# Tuning a nanobody against adenosylcobinamide kinase

The target was adenosylcobinamide kinase from the Terrabacteria group.

Target sequence: MTAVTLLIGGARSGKSALAGELAKKWGGPVTFIATGEARDDEMAARIARHRDERDETWTTVEEPIEIAKTIAEVAAEDLVILDCLTLWASNLMDRGSDPRDGEARAREASSALSRRNTPAIVITNEVGSGIVPDNELARAYRDLLGSINSIFAADATHVLFVSAGRVTPMKRTDEVIDDVLDR

Starting nanobody, numbered sequentially rather than by an antibody scheme: EVQLVESGGGLVQAGGSLRLFCAASGFTDRFSTFAWLRQAPGKRREWVAYIRSDGDTYYADSVRDRFTISRDNAKNTVSLQMNSLKPEDTAIYFCAASSLSIVYINGGVNGFHHWGQGTQVTVSS

Predicted starting complex, target first:
């Protein structure tokens, strides 16, 4: 049994801080997979934040595209942080991948996490709650990330919605259907 | 089979220089990161320097400005030029490789999948 936890929420919701706290409480070795370039200012800040707070063994890896392969190559004893599906989806679109390829890659990556014997934390943004974008590229991105989020959420042990520095677990639909129907 | 073989170790006076070499053979195209690590007597193995496939280099603070890591992809070699050596640099030096594109390591060796046998460097007073 391995716990795969999906942290989902808006920008600046506290997802990265929560991932850091989970890794600190884990107390064992950690591999942090950055899907953004380490030289990007935002990603560099995320990497530096996690680096500065560590007593445990910590490895940071840059992988913008081949996350399933990278996950499979992480040391067996490491907790994995995947930061993030948001940038990963953007990277896939920038390379011209069709949506079916992106979804296939997400299934492979989610499966690779589930096969591990250590915890994994996956960070992503919620999409689709706002105004529908007025251009085709933005709509395609929203739809792709939404599909990727659903694939990871279906396989995750925990899905935690993070907003304003607070967190709530999200129930699976099959857990709720009977309650709604009072069965 | 992937093999990493170190050479160039030996005895040197404080203030002197040595150049270590690591020859890689086998399916080396898969390696994104090469590193040099060292282990002094009674100490944990620590990273010294690493070099990524894009040529970016990183150094431990204790060796910055004294050591230079480089790679020669045509010869499948990685080298470590060590200048201004101190007795504290005395250790077994290991070449290591990872398929992971590593940008930061703290405290460990978990990111490296293949290791050489090590070469002894001894720096005398």
């Amino acid at each position: 049994m391995t716990a795969v936890t999906l942290l989902i929420g808006g920008a600046r919701s506290g997802k990265s801080a929560l991932a850091g706290e989970l890794a600190k409480k884990w107390g064992g070795p950690v591999t942090f997979i950055a899907t953004g370039e380490a030289r990007d200012d935002e990603m560099a800040a995320r990497i530096a934040r996690h680096r500065d707070e560590r007593d445990e063994t910590w490895t940071t890896v840059e992988e913008p595209i081949e996350i399933a392969k990278t996950i499979a190559e992480v040391a067996a004893e490491d907790l994995v942080i995947l930061d993030c599906l948001t940038l990963w989806a953007s990277n896939l679109m920038d390379r011209g991948s069709d949506p079916r390829d992106g979804e296939a890659r997400a299934r492979e990556a989610s499966s690779a996490l589930s096969r591990r014997n250590t915890p994994a934390i996956v960070i992503t943004n919620e999409v689709g709650s706002g105004i529908v974008p007025d251009n085709e590229l933005a709509r395609a991105y929203r739809d792709l990330l939404g599909s990727i989020n659903s694939i990871f959420a279906a396989d995750a042990t925990h899905v935690l919605f993070v907003s304003a520095g607070r967190v709530t677990p999200m129930k699976r639909t099959d857990e709720v259907i009977d309650d709604v129907l009072d069965r | 089979e992937v093999q990493l073989v170190e050479s160039g170790g030996g005895l040197v006076q404080a203030g002197g220089s040595l150049r270590l070499f690591c020859a890689a053979s086998g399916f080396t195209d898969r390696f994104s990161t090469f590193a040099w690590l060292r282990q002094a007597p009674g100490k944990r193995r620590e990273w010294v320097a690493y070099i990524r496939s894009d040529g970016d280099t990183y150094y431990a603070d204790s060796v910055r400005d004294r050591f230079t890591i480089s790679r020669d992809n045509a010869k499948n070699t990685v080298s470590l030029q060590m200048n201004s050596l101190k007795p504290e640099d005395t250790a077994i030096y290991f070449c290591a490789a990872s398929s992971l594109s590593i940008v930061y390591i703290n405290g460990g060796v978990n990111g490296f999948h293949h290791w050489g046998q090590g070469t002894q460097v001894t720096v005398s007073s």

Every structure and binding outcome here was predicted by computer, not measured.

## 1. V103I

We begin in the binder's CDR3 loop, with V103I. The valine lay against the target's A38 and T60, and its backbone hydrogen-bonded to that of T60.

This variant was predicted to bind about as strongly as the starting design, which remained our template, the best design so far. Isoleucine kept the backbone bond and leaned on the target's T60 and E62, leaving A38. The extra methyl group apparently just traded one contact for another.

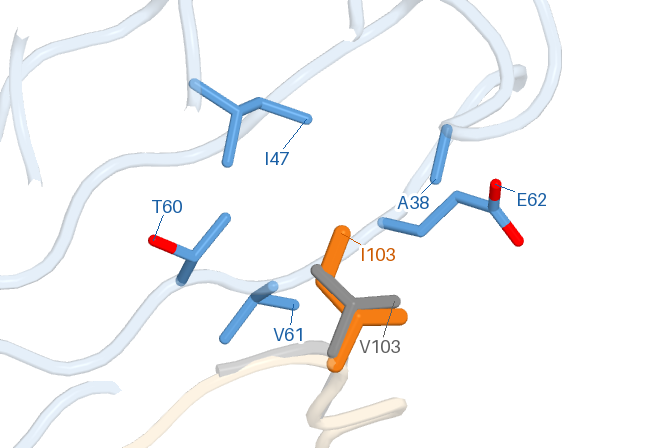
V103I, with the old side chain in gray, the new one in orange, and target residues A38, I47, T60, V61 and E62 in blue. Throughout, dashed lines are the polar contacts of just the one model drawn; the discussion ignores those that don't recur across predictions.

## 2. G108P

Further along CDR3, the binder's G108 only grazed the target's T57. G108P swapped the most flexible residue for the most constrained.

The result was a looser predicted binder than the template, and it was set aside. Proline did settle against T57, but the binder's N110 stopped packing against the target's E77, and the binder's D54 came near the target's similarly charged E62. Stiffening this spot may have disturbed more than it secured.

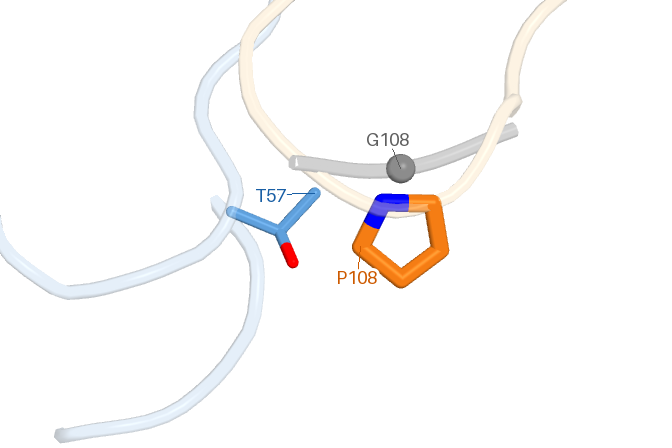
G108P beside the target's T57.

## 3. L100S and I105M

Next came a pair of CDR3 mutations, L100S and I105M. L100 nestled against the target's V61, T70 and E73, while I105 just brushed the target's W58.

Against the template, the pair lost heavily on predicted binding and was dropped. The binder could not be placed reliably, so we had no new contacts to read. A small polar serine would plausibly leave the patch under leucine uncovered, but neither mutation was tried alone.

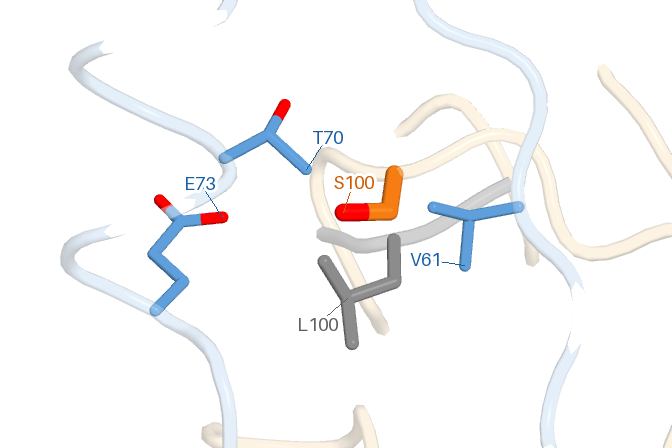
L100S with the target's V61, T70 and E73.

## 4. G111P

G111P put a proline in place of another CDR3 glycine, this one in faint contact with the target's T59.

Judged against the template, it improved predicted binding, and the variant became the new template. Proline rested on T59, and the neighboring N110 of the binder gained a hydrogen bond to the target's E77. The ring probably offered threonine a small nonpolar surface while steadying the loop. Notice that the same substitution had the opposite effect at binder position 108.

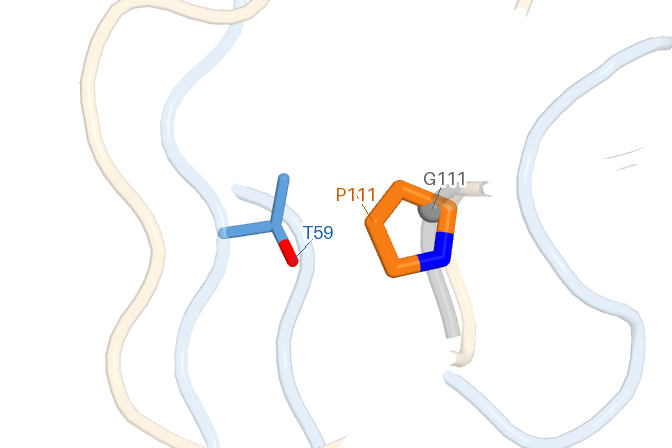
G111P next to the target's T59.

## 5. N110R

Now consider that neighbor. The binder's N110 hydrogen-bonded to the target's E77 and D78 and lay against E77. N110R gave it a long, positively charged side chain.

The N110R variant was expected to bind as strongly as the template, and it was not adopted. On the target, arginine formed salt bridges with E77 and D78, hydrogen-bonded to T57, and packed against P29 and E77. Meanwhile the binder's I102 eased off the target's T59. Stripping water from charges and immobilizing a long side chain both cost energy, which may have canceled the gains.

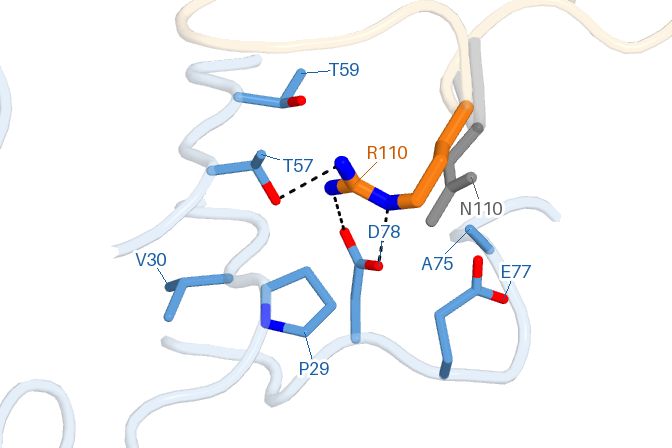
N110R among target residues including P29, T57, E77 and D78.

## 6. H113K

Near the end of CDR3, H113 rested on the target's E73 and hydrogen-bonded to its backbone. H113K replaced the ring with a flexible, charged chain.

The resulting binder was modelled as looser than the template, so histidine stayed. Lysine preserved the hydrogen bond, lost the packing, and made no salt bridge. It may have paid for bringing a charge to the interface without pairing it.

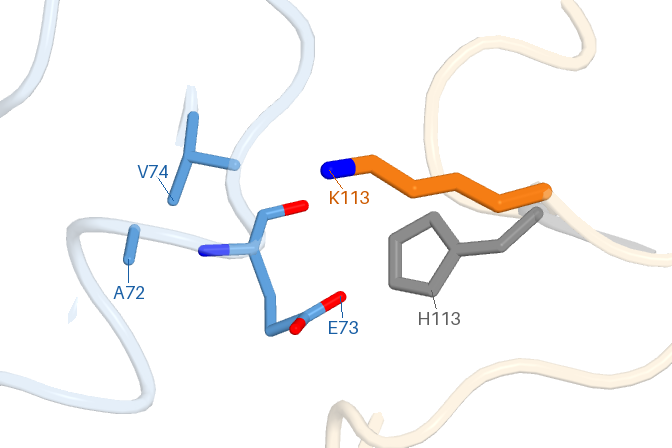
H113K alongside the target's A72, E73 and V74.

## 7. S99L and P111W

Here S99L and P111W added hydrophobic bulk to CDR3. S99 had been hydrogen-bonded to the target's E73, and P111 had sat against the target's T59.

In the prediction, this pair lost to the template by a wide margin and went no further. No trustworthy bound arrangement emerged. Leucine's side chain could not have supplied serine's hydrogen bond, and tryptophan may have been too large for proline's place, but we could not separate those possibilities.

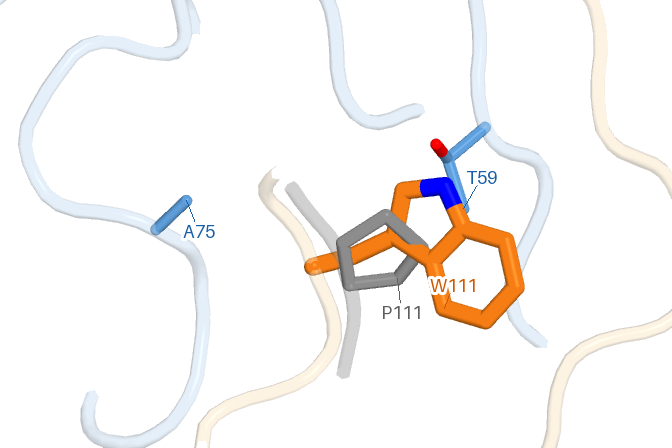
P111W with the target's T59 and A75.

## 8. I105D

What about a residue that hardly met the target? I105, in CDR3, only skimmed the target's W58, and I105D made it acidic.

Compared with the template, the mutation diminished predicted binding and was discarded. Aspartate did hydrogen-bond to the target's T59, and the binder's V103 and N106 picked up packing against the target's E62 and T57, respectively. However, the binder's D54 again approached E62. Perhaps the isoleucine supported the loop's shape, or the added negative charge suited this rather acidic surface poorly.

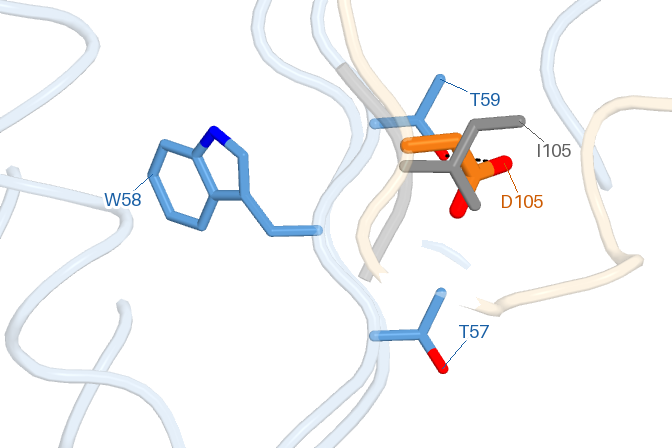
I105D near the target's T57, W58 and T59.

## 9. H113Q

We returned to the binder's H113, with its packing and hydrogen bond at the target's E73. This time the mutation was H113Q.

The variant was predicted to bind about as strongly as the template, which was retained. Like lysine, glutamine kept the bond to E73's backbone and gave up the packing. Lost packing alone therefore seemed a poor explanation for lysine's result, and a preference for an uncharged hydrogen-bond donor fitted better.

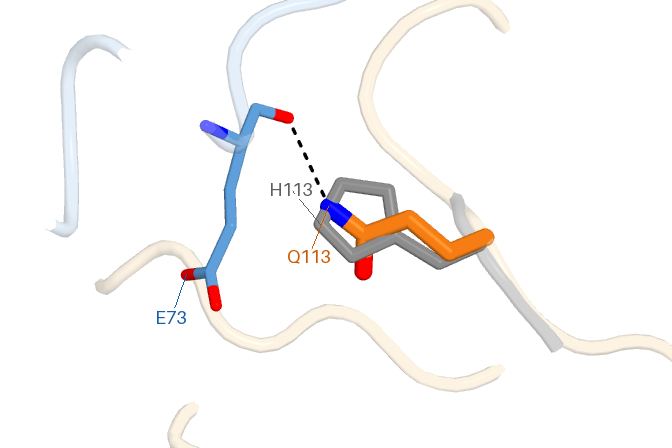
H113Q beside the target's E73.

## 10. N110Y

N110Y placed an aromatic ring in CDR3, where asparagine had hydrogen-bonded to the target's E77 and D78.

What came out was a far looser predicted binder than the template, and it was rejected. Tyrosine found no lasting contact with the target, and the binder's I102 slipped off the target's T59. Asparagine and arginine had both engaged the acidic pair, so leaving it without a partner was the likely cost.

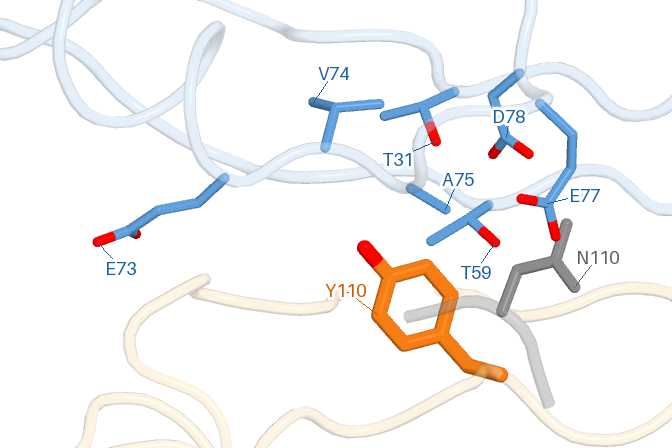
N110Y with target residues including T59, E73, E77 and D78.

## 11. I105V

I105V trimmed one carbon from the CDR3 isoleucine that lightly touched the target's W58.

Against the template, it lost on computed binding, and isoleucine stayed. Valine made only glancing contact with the target's W58 and T59, and the binder's I102 no longer packed against T59. That packing had also vanished in the N110R tie, so the contacts did not really explain this result. With aspartate and valine both worse, a role for isoleucine within the loop seemed possible.

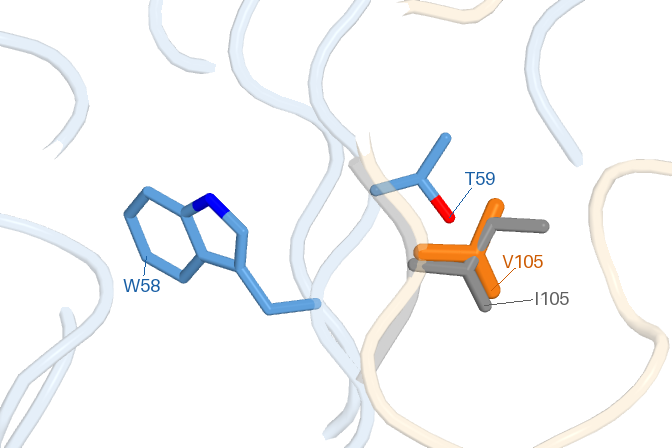
I105V near the target's W58 and T59.

## 12. S99R and N110R

This variant combined S99R and N110R in CDR3. Both old residues hydrogen-bonded to acids on the target, S99 to E73 and N110 to E77 and D78.

Judged against the template, the pair conferred better predicted binding, and both mutations joined G111P in the new template. R99 lay along E73 and formed a salt bridge with it. R110 bridged to D78, hydrogen-bonded to the target's T59, and packed against its P29, T57 and E77. Elsewhere, the binder's N106 settled onto the target's W58, while the binder's I102 eased off T59.

Remember that N110R alone had tied with this same template. That pointed to S99R, probably through charge pairing with E73, although we could not tell whether it needed R110 alongside it.

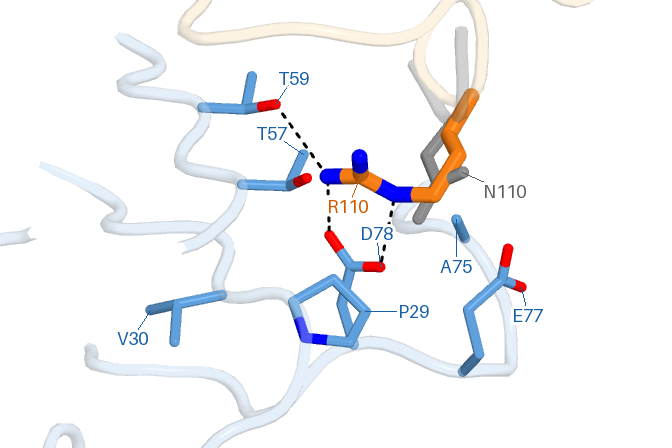
N110R surrounded by target residues including P29, T57, T59, E77 and D78.

## 13. N106D

N106, in CDR3, packed against the target's W58, paired with its backbone, and also hydrogen-bonded to the backbone of the target's E56. N106D turned its amide into an acid.

The N106D variant was modelled as binding about equally well, so the template stood. Aspartate lost the bond to E56 but kept its hold on W58. This suggested that the W58 contacts mattered more than the amide did.

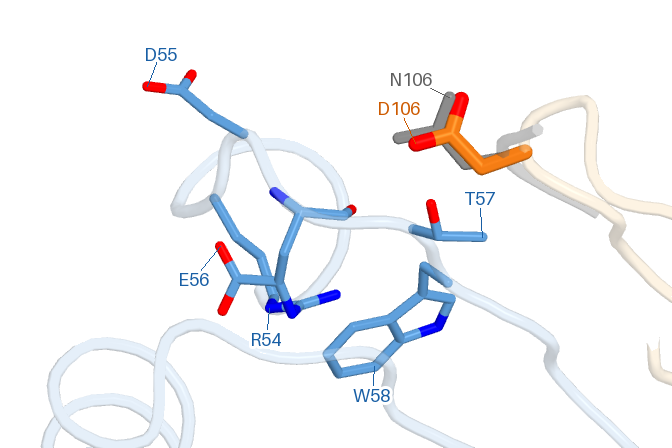
N106D along the target's stretch from R54 to W58.

## 14. R52L and S101D

R52L and S101D both concerned the target's E62. R52, in CDR2, formed a salt bridge with it while sitting near the target's positively charged R39. S101, in CDR3, bonded to E62 backbone to backbone.

The resulting binder was predicted to be looser than the template and was not kept. Leucine made no stable contact, and aspartate retained the backbone bond but brought negative charge close to E62. The binder's L100, V103 and R110 also lost some packing. Exchanging attraction for repulsion at E62 was a plausible cause, though each mutation's share remained unknown.

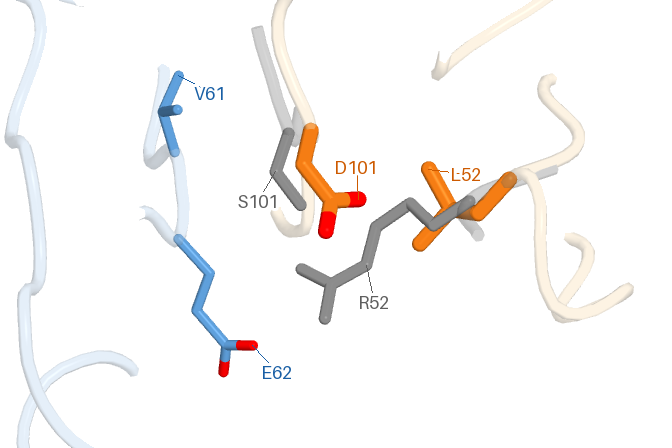
S101D and R52L with the target's V61 and E62.

## 15. I102N

By now I102, in CDR3, only brushed the target's T59 and T60. I102N made it polar.

Set against the template, it lost badly on predicted binding and was dropped. Asparagine packed against the target's E62 and took over the backbone bond that the binder's S101 had made there. The binder's V103 lost its backbone bond to T60 and moved from the target's A38 to V61, while the binder's Y104 gained contacts with T60 and E62.

It looked as though the loop had slipped out of register along the target's strand. So a side chain with little direct contact may still have kept its neighbors aligned.

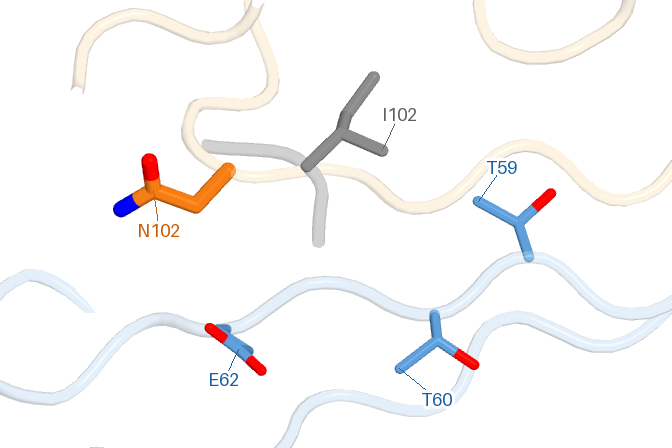
I102N with the target's T59, T60 and E62.

## 16. S32K

Over in CDR1, S32 had no consistent contact with the target. S32K lengthened it and added a positive charge.

Relative to the template, this mutation improved computed binding, and it was carried forward. Lysine formed a salt bridge with the target's E63, although the binder's L100 lost its packing against the target's V74. The longer side chain probably helped by reaching an acid that serine could not.

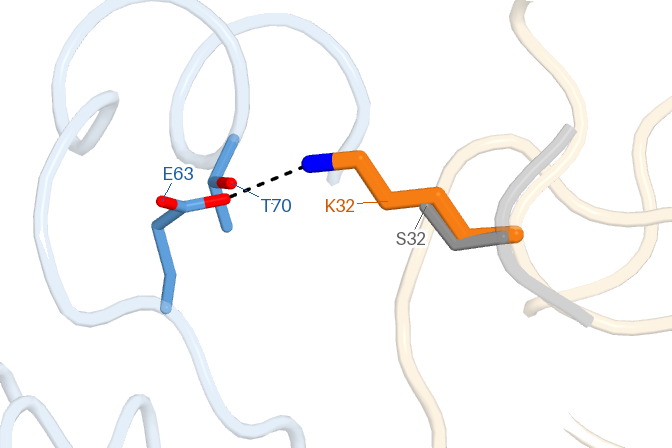
S32K with the target's E63 and T70.

## 17. Y104F

Back in CDR3, Y104 lay against the target's R51 and W58 and paired with the backbone of its T60. Y104F removed just the hydroxyl group.

This variant was expected to bind as strongly as the template, which kept its tyrosine. Phenylalanine preserved all those contacts, suggesting that the ring did the packing and the hydroxyl added little.

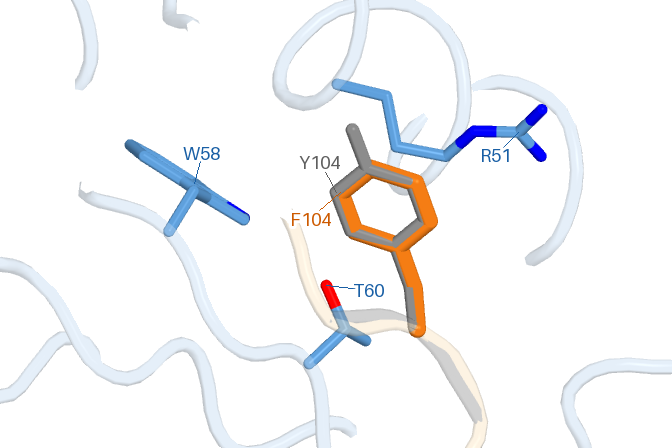
Y104F beside the target's R51, W58 and T60.

## 18. Y104S and H113S

Y104S and H113S each replaced a CDR3 ring with serine. Y104 had the contacts we just saw, and H113 hydrogen-bonded to the backbone of the target's E73.

The outcome was a looser predicted binder than the template, and neither mutation was kept. S104 held the backbone bond to the target's T60 but lost the packing against R51 and W58, and S113 made no persistent contact. The binder's N106 also lost its bond to the target's E56. Serine was probably too short for either role, but the pair did not reveal which loss mattered more.

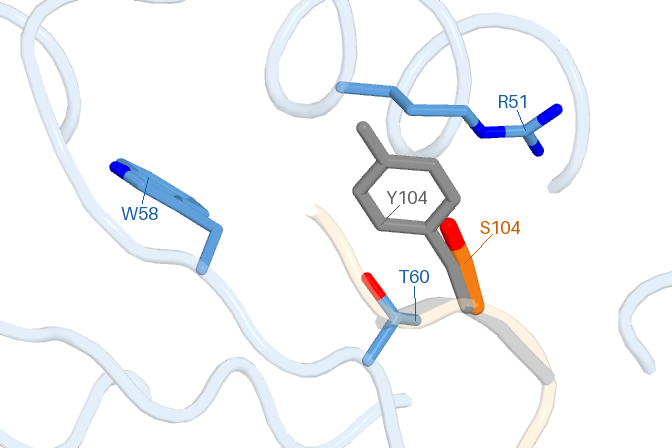
Y104S with the target's R51, W58 and T60.

## What the predictions favored

The best design overall carried S32K, S99R, N110R and G111P. It was predicted to bind far better than the starting nanobody, with a confidently modelled interface.

Final sequence: EVQLVESGGGLVQAGGSLRLFCAASGFTDRFKTFAWLRQAPGKRREWVAYIRSDGDTYYADSVRDRFTISRDNAKNTVSLQMNSLKPEDTAIYFCAASRLSIVYINGGVRPFHHWGQGTQVTVSS

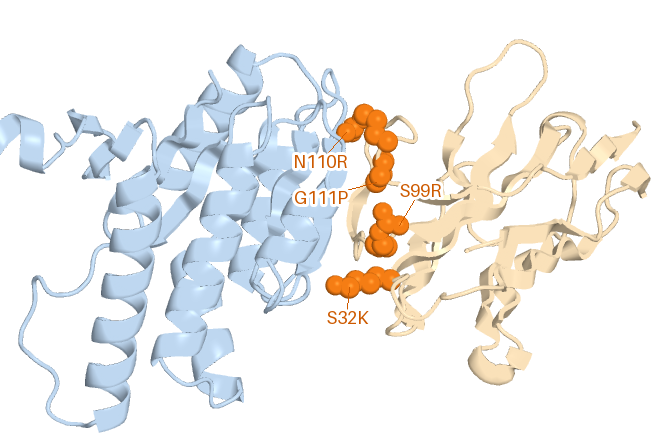
The whole final complex, with the target in pale blue, the binder in pale orange, and the side chains that differ from the start as orange spheres.

So what did this target want? First, the predictions favored a CDR3 laid along the target's strand, with binder residues S101, V103, Y104 and N106 bonding to the backbone of the target's E62, T60 and W58. Around that pairing they favored nonpolar packing from the binder: leucine at 100, valine or isoleucine at 103, an aromatic ring at 104, and proline at 111. The binder's isoleucines at 102 and 105 were best left alone, however little they touched.

Second, they favored positive partners for the target's acids, with the binder's K32, R52, R99 and R110 meeting the target's E63, E62, E73 and D78, respectively. Placement mattered: asparagine did as well as arginine at binder position 110 when compared directly, and position 113 preferred histidine or glutamine to lysine.

Finally, they disfavored a binder with asparagine at 102, proline at 108 or tyrosine at 110. On the less direct evidence of paired mutations, they also argued against shrinking L100 or Y104, adding hydrophobic bulk at 99 and 111, and turning the charge facing the target's E62 from positive to negative.